# Mutating a minibinder against a YybH family protein

The target is a YybH family protein from an unclassified Thioalkalivibrio, and the sequence used may cover just one of its domains. The binding site spans helices, strands and loops, mixing hydrophobic side chains with charged ones.

Target sequence: MATFPSPQSAEAAFYEAFQAGDPQGMREVWHDSDECVCIHPGGERLQGTDVILESWDDILPGMRGVVVHRTQVTAIPGDDLVLHVLRENLYVHGERRGVMLATNGYRQVGDSWRMVLHHASPDPEPAPEWPTGGMH

Starting binder, 82 residues: MSERERFLEARREVLEALEALRADVGSLAVARRFVAAFRRFREVVRETSSPRNQEEGRKVFRRLGINGPLVYIAFYIVWKAQ

In silico complex, binder last:
Amino acid sequence: MATFPSPQSAEAAFYEAFQAGDPQGMREVWHDSDECVCIHPGGERLQGTDVILESWDDILPGMRGVVVHRTQVTAIPGDDLVLHVLRENLYVHGERRGVMLATNGYRQVGDSWRMVLHHASPDPEPAPEWPTGGMH
Amino acid sequence: MSERERFLEARREVLEALEALRADVGSLAVARRFVAAFRRFREVVRETSSPRNQEEGRKVFRRLGINGPLVYIAFYIVWKAQ
């Protein structure tokens, strides 16, 4: 079982698992708790670790070939909960193909920091028709 | 074709296009197929009065939302190519 000594190390592991399409790495980063929340871009709110990891099992194979460069990382400090607000620059075949705005939350659990929140939404660089909220 | 048959055909098309997108995220042809199938499915769901079709449509949109980064990349690729 991997141990993440800082929120920064947990975040690095999250994005490593994301880019590699690595479901096991993703499981190690998330805290095992019903309080965990994940919102994929344009998606519904997912709550609870089991549902969240099931969603990552679904999406991760398609992420192979997508490189994420993080920029504009702002850390919001707290006692045992830290938030990072950042931009995810998504590259495919060396070209930027998307930008997401993300809020990631990390909770200290024993000697390790683990993810409890991932909320990503598209940067408002419009495509001609964006599918967000088309579920009204 | 019946309302139910139209719904099922549109659902199959968008789910198949999603799988093609998941296999080849950077492809313009695959992205175009997905965007067209998505638009058609959304229109079918918006127009249906069938509670069964509405419920099944919500499930498909949930899966599309889970795959949000891929969906967004597909729309971006198609937009940039215009």
């Amino acid at each position: 079982m991997a141990t993440f000594p800082s929120p920064q190390s947990a975040e690095a592991a999250f994005y490593e698992a994301f880019q590699a399409g690595d479901p096991q790495g993703m499981r190690e980063v998330w805290h095992d708790s019903d309080e965990c929340v994940c919102i994929h871009p344009g998606g519904e709110r997912l709550q609870g670790t089991d549902v969240i990891l099931e969603s990552w099992d679904d999406i991760l194979p398609g992420m192979r070939g997508v490189v994420v460069h993080r920029t504009q990382v702002t850390a919001i400090p707290g006692d045992d909960l830290v938030l990072h607000v950042l931009r995810e620059n998504l590259y495919v075949h060396g070209e930027r193909r998307g930008v997401m705005l993300a809020t990631n939350g990390y909770r200290q659990v024993g000697d390790s920091w683990r993810m409890v929140l991932h909320h990503a939404s598209p940067d408002p660089e419009p495509a001609p028709e964006w599918p967000t909220g088309g579920m009204h | 074709m019946s309302e139910r048959e139209r719904f099922l055909e549109a659902r199959r098309e968008v789910l198949e296009a999603l799988e093609a997108l998941r296999a080849d995220v950077g492809s313009l042809a695959v992205a175009r197929r997905f965007v067209a199938a998505f638009r058609r499915f959304r229109e079918v769901v918006r127009e249906t009065s069938s509670p069964r079709n509405q419920e099944e449509g919500r499930k498909v949109f949930r899966r599309l939302g889970i795959n949000g980064p891929l969906v967004y990349i597909a729309f971006y690729i198609v937009w940039k190519a215009q």

All structures and outcomes here came from computation, and none was measured. Each candidate was made from the baseline, the best design up to that point, and compared with it.

## R to A at position 22, V to A at 25

In the binder's first helix, R22 formed a salt bridge and a backbone hydrogen bond with target D58. V25, in the following loop, rested against target V66 and V92. Predicted affinity after these mutations stood far below the baseline's. The candidate could not be placed reliably, perhaps because alanine offers neither arginine's charge nor valine's bulk.

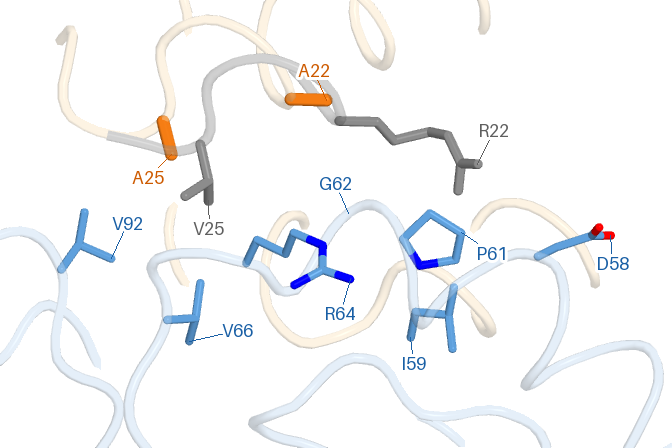
Positions 22 and 25 as alanine near target D58, V66 and V92, with old side chains gray, new ones orange and target residues blue. Here and below, any dashes link polar atoms that lie close in one sampled model; the description keeps to bonds found in a majority of the models.

## L to A at position 70, I to A at 73, F to D at 75

On the binder's third helix, L70 met target G62 and M63, I73 met target V66, L90 and R97, and F75 had no regular partner. The mutations sharply lowered predicted affinity. No dependable binding mode emerged, plausibly because so much hydrophobic surface was removed.

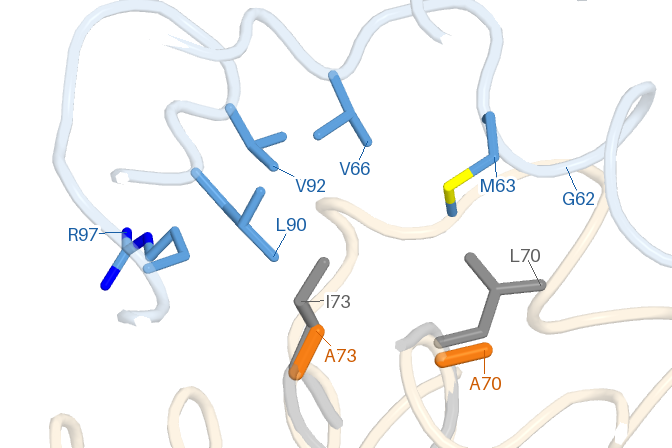
Alanines at 70 and 73, laid onto the earlier pose, near target M63, V66 and L90.

## R to N at position 22, F to L at 38

R22 paired with target D58, while F38, in the second helix, made no lasting target contact. In predicted binding, this variant was badly impaired. Its placement was uncertain, but short, neutral asparagine cannot reproduce a salt bridge.

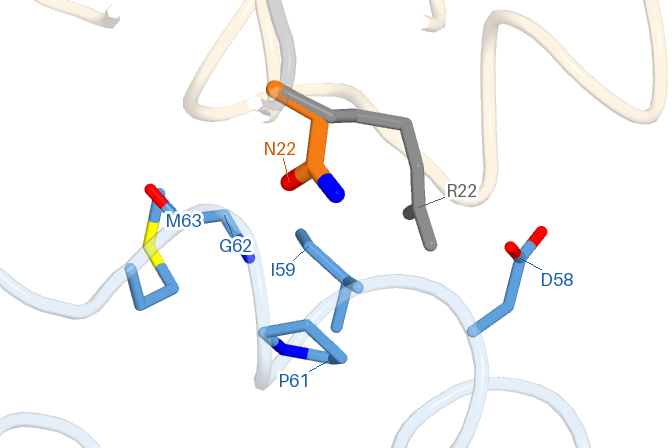
R to N at 22, laid onto the earlier pose, near target D58.

## V to S at position 25, F to N at 38, R to L at 39

Of these residues, only V25 consistently touched the target, at V66 and V92. For this candidate, modelled association was strongly disfavored, and no clear arrangement formed. Polar serine may suit that valine patch poorly, though the second-helix mutations could also have disturbed the fold.

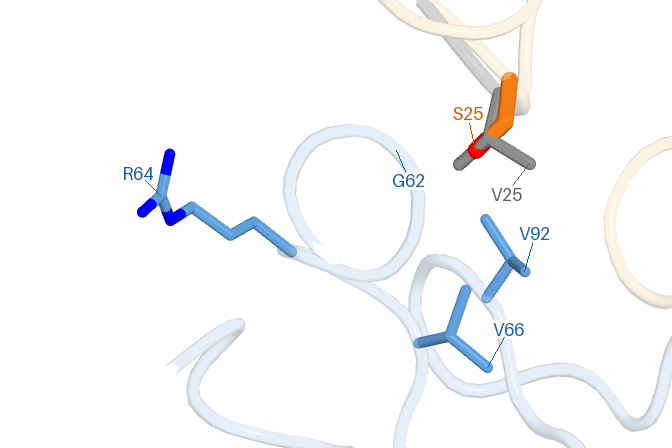
V to S at 25, laid onto the earlier pose, near target V66 and V92.

## R to G at position 42, I to L at 66

R42, in the second helix, grazed target P131, and I66, in the third, lay against target H40 and S55. Predicted affinity fell below the baseline's. Glycine may have loosened its helix, but without a trustworthy complex the cause remained unclear.

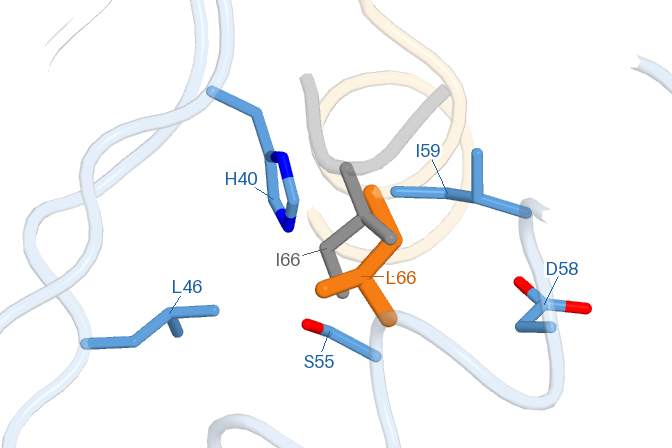
I to L at 66 near target H40 and S55.

## R to G at position 22, R to K at 42, F to I at 61

R22 held target D58, R42 brushed target P131, and F61, in the third helix, had no regular partner. Together the mutations lowered predicted affinity and left the docking uncertain. As with alanine and asparagine at 22, the missing salt bridge was a plausible cause, though never tested alone.

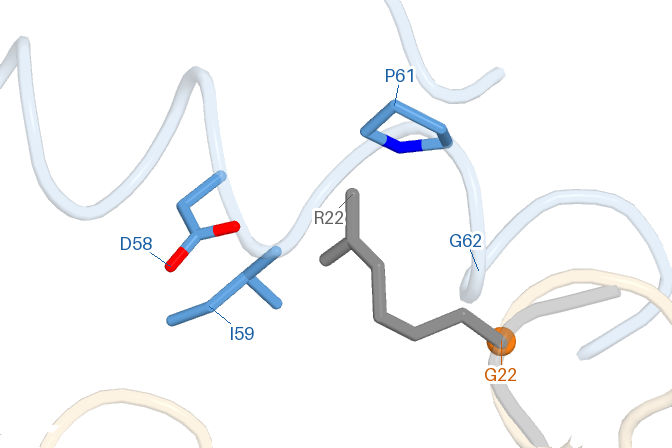
R to G at 22 near target D58.

## G to S at position 26, I to M at 66, V to I at 71

Loop residue G26 skimmed target V92 and H93, I66 met target H40 and S55, and V71 made no lasting contact. Predicted binding was greatly impaired. No reliable complex was available to explain why such mild substitutions cost so much.

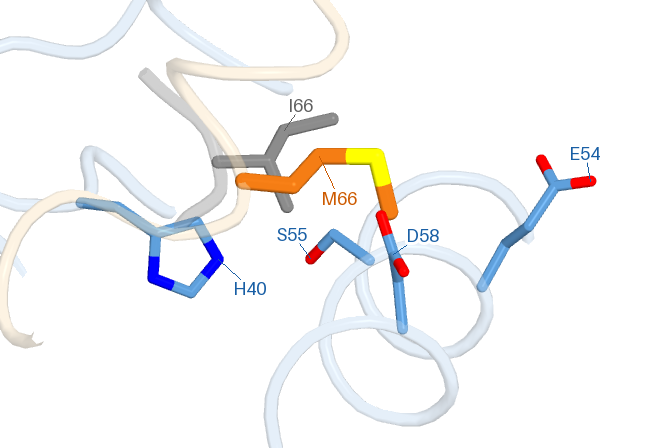
I to M at 66, laid onto the earlier pose, near target H40 and S55.

## Y to W at position 72, W to R at 79

On the third helix, Y72 touched target G98, M100, P122 and W130, and W79 touched target A127 and P128. Modelled association was strongly favored over the baseline.

W72 lay against target P41, M100 and P122 and hydrogen-bonded to the P41 backbone, while R79 found no regular partner. Binder N67 traded its hydrogen bond to target D58 for contact with target I59. The broad indole ring probably suited this proline and methionine surface, although neither mutation was tried alone. Both entered the baseline.

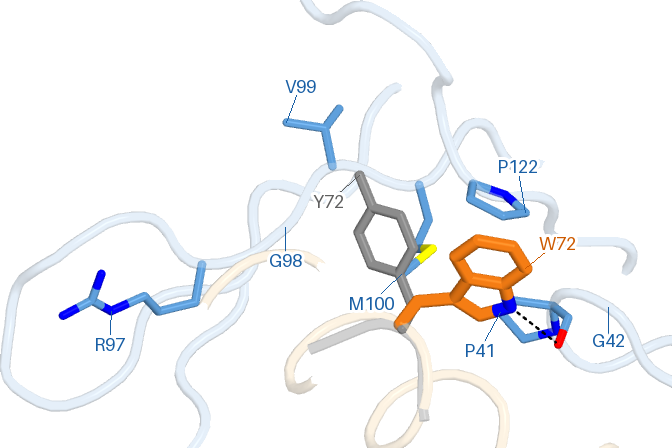
Y to W at 72 near target P41, M100 and P122.

## I to R at position 66, Y to D at 76

I66 now touched target S55 and D58, and Y76, farther along the third helix, lay against target R97 and G98. Predicted affinity stood far below the new baseline's.

R66 kept only S55. D76 formed a salt bridge with target R97 but lost G98, and binder R63 lost its salt bridge to target D58. The new charge pair apparently could not offset the contacts given up.

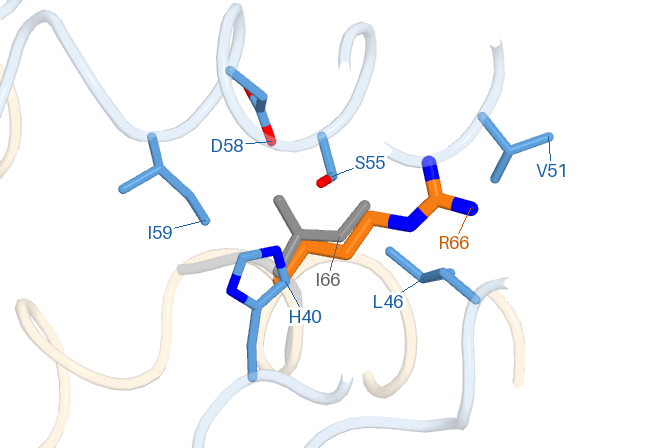
I to R at 66 near target S55 and D58.

## R to E at position 58, I to R at 66, Y to D at 76

Binder R58, in the third helix, had no regular partner, while I66 met target S55 and D58, and Y76 met target R97 and G98. This combination sharply lowered predicted affinity.

E58 stayed out of contact, and D76 again paired with target R97. The binder shifted, and its R62 and R63 lost their salt bridges to target E44 and D58, which likely contributed.

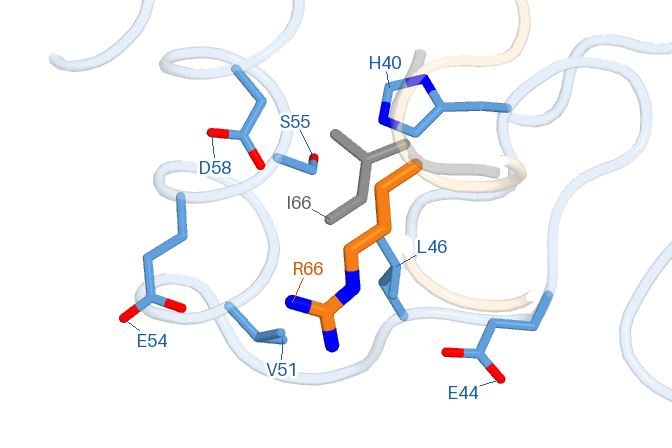
I to R at 66 near target E54, S55 and D58.

## I to A at position 66, P to F at 69, I to D at 73

Along the third helix, I66 touched target S55 and D58, P69 touched target P41 and M63, and I73 touched target V66, L90 and R97. Predicted binding was severely impaired, with no dependable placement. Aspartate beside the target's V66 and L90 would be costly to bury, so the result said little about phenylalanine at 69.

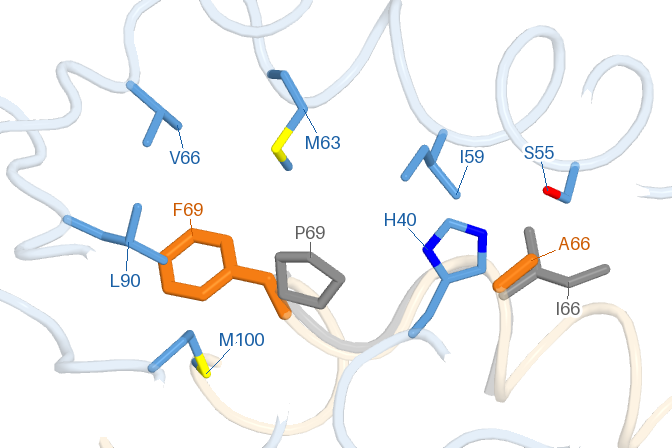
P to F at 69 and I to A at 66 near target S55, M63 and M100.

## I to P at position 66, W to P at 72

I66 met target S55 and D58, while W72 covered target P41, M100 and P122. Modelled association was heavily disfavored.

P66 only grazed the target, P72 lost P41, and binder R22 and R63 both let go of target D58. Proline lacks the backbone NH that holds a helix together, so adding two may have distorted the main binding helix.

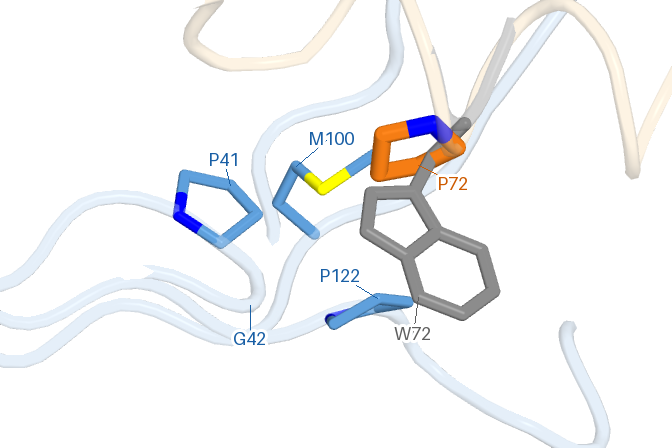
W to P at 72 near target P41, M100 and P122.

## E to R at position 9, I to R at 66, P to Y at 69

E9, in the first helix, made no lasting target contact. I66 met target S55 and D58, and P69 met target P41 and M63. Predicted affinity stood far above the baseline's.

Y69 nestled among target F18, P41, I59, M63, L90 and M100 and hydrogen-bonded to target E88 and H118. R66 touched target L46 and S55, and R9 stayed out of contact. As the binder shifted, N67 regained its hydrogen bond to target D58 and W72 lost its own to target P41.

Tyrosine seems the likeliest contributor, with a ring for the hydrophobic pocket and a hydroxyl for its polar residues. It was not isolated, however, and R66 had also appeared in poor candidates. All three mutations entered the baseline.

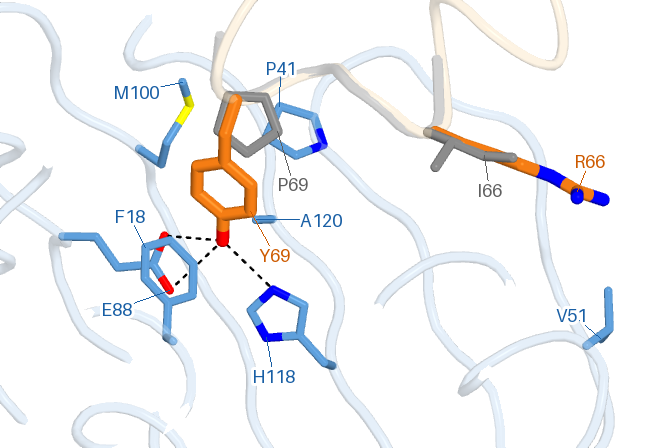
P to Y at 69 and I to R at 66 near target F18, V51, E88 and H118.

## G to A at position 26, R to N at 62, L to Q at 70

G26 skimmed target V92 and H93, binder R62 paired with target E44, and L70 covered target I59, G62 and M63. The mutations greatly lowered predicted affinity.

A26 touched target V92, and Q70 hydrogen-bonded to the backbone of target I59, but N62 lost the salt bridge and V25 left its valine patch. Those losses, plus a polar group on a hydrophobic surface, probably outweighed the gains.

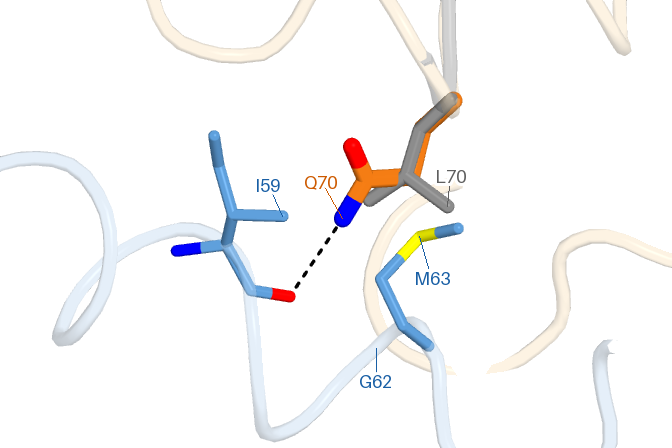
L to Q at 70 near target I59, G62 and M63.

## V to P at position 25, Y to D at 76

V25 rested on target V66 and V92, and Y76 on target R97 and G98. In predicted binding, the variant was impaired. P25 only brushed target G62 and V92, while D76 touched target R97 without a salt bridge. Thinner packing at both positions may explain the drop.

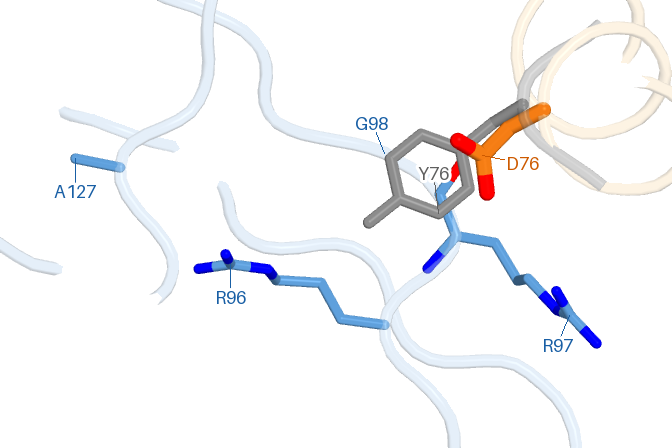
Y to D at 76 near target R97 and G98.

## R to K at position 62, Y to I at 69, Y to E at 76

Binder R62 paired with target E44, Y69 filled the pocket by target E88 and H118, and Y76 met target R97 and G98. Modelled association was strongly disfavored.

K62 preserved the salt bridge. I69 reached only target F18, P41 and M63, without hydrogen bonds, and E76 lost G98, pointing to the two missing tyrosines as the likelier causes.

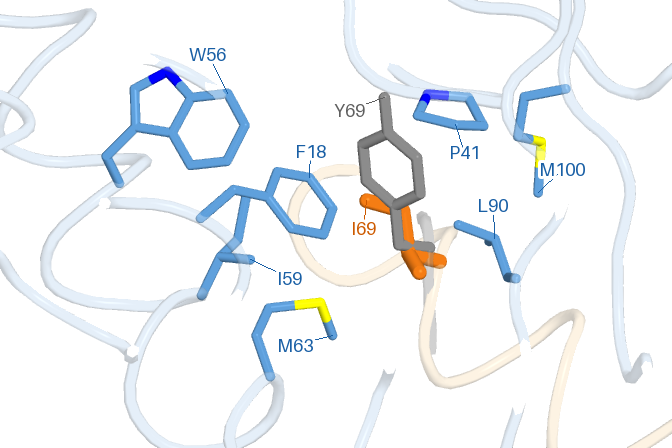
Y to I at 69 near target F18, P41 and M63.

## N to T at position 67, Y to H at 76, Q to D at 82

N67 hydrogen-bonded to target D58 and touched target I59, Y76 met target R97 and G98, and terminal Q82 had no regular partner. Predicted affinity ended far below the baseline's.

T67 touched D58 without the hydrogen bond, H76 kept only R97, and D82 stayed free. Binder R22 also lost its salt bridge and V25 its patch, suggesting that the damage spread beyond the mutated positions.

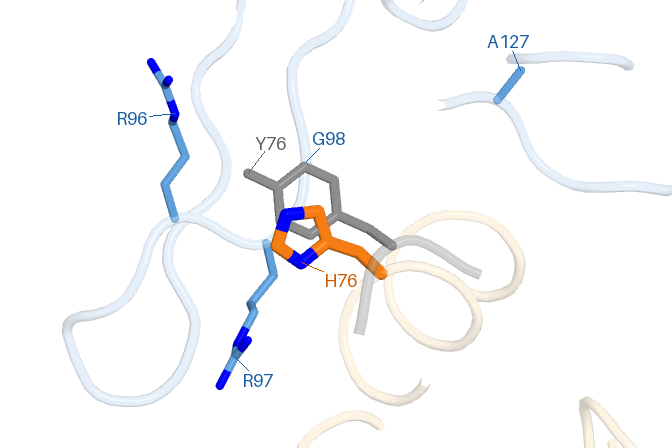
Y to H at 76 near target R97 and G98.

## R to K at position 66, Y to G at 76

R66 lay against target L46 and S55, and Y76 against target R97 and G98. The pair lowered predicted affinity. K66 and G76 made only glancing contacts, and binder V25 and R63 lost their partners. Retaining a positive charge at 66 apparently did not make up for the lost packing.

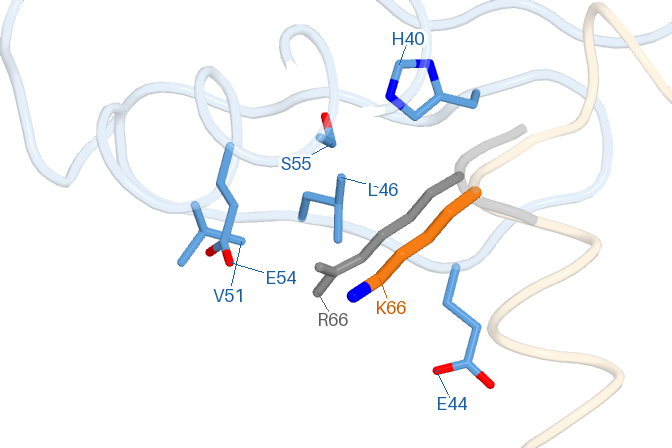
R to K at 66 near target L46 and S55.

## N to L at position 67, Y to M at 69, L to F at 70

N67 hydrogen-bonded to target D58, Y69 to target E88 and H118, and L70 covered target I59, G62 and M63. Predicted binding was impaired.

L67 and M69 kept some packing but none of those hydrogen bonds, F70 lost target M63, and binder R22 and R62 lost their salt bridges. Hydrophobic contact alone seemed a poor substitute at this partly polar site.

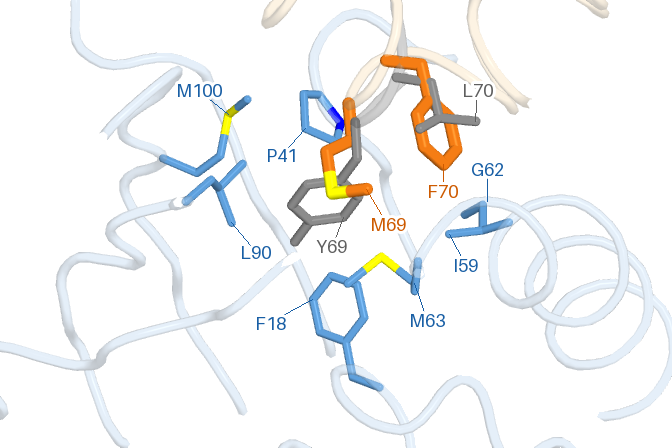
Y to M at 69 and L to F at 70 near target F18, I59 and M63.

## The final design

The best design overall carried E to R at position 9, I to R at 66, P to Y at 69, Y to W at 72 and W to R at 79. Its interface was modelled with confidence, and its predicted binding far exceeded the starting design's.

Final sequence: MSERERFLRARREVLEALEALRADVGSLAVARRFVAAFRRFREVVRETSSPRNQEEGRKVFRRLGRNGYLVWIAFYIVRKAQ

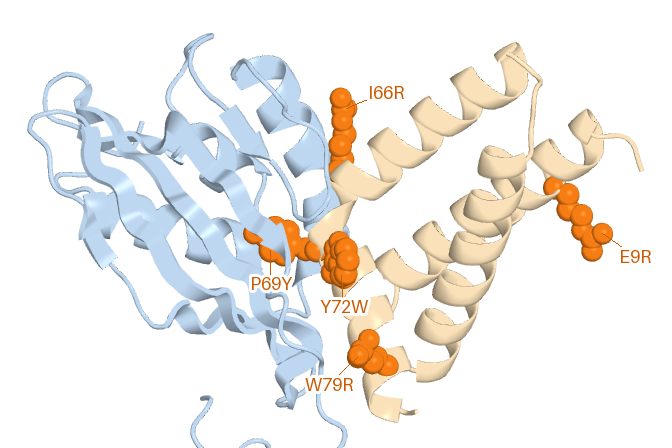
The final complex, with the target pale blue, the binder pale orange and side chains that differ from the start as orange spheres.

## What this target wants

The predictions favored an intact third helix carrying large aromatic side chains: Y69 in the pocket by target F18, E88 and H118, and W72 against target P41, M100 and P122. Binder V25, L70 and I73 supplied hydrophobic packing, while Y76 and I77 lay along target R97.

Around that core, the favored designs met acidic residues with positive or polar ones: binder R22, R63 and N67 at target D58, and binder R62 at target E44. R66 fitted beside target L46 and S55, but appeared in an improved design only alongside Y69 and R9.

The predictions disfavored candidates that removed R22, made the hydrophobic contacts smaller or polar, put prolines at 66 and 72, or replaced Y69 or Y76, even when the replacement gained a salt bridge. Since every candidate combined mutations, these preferences remain inferences about individual positions.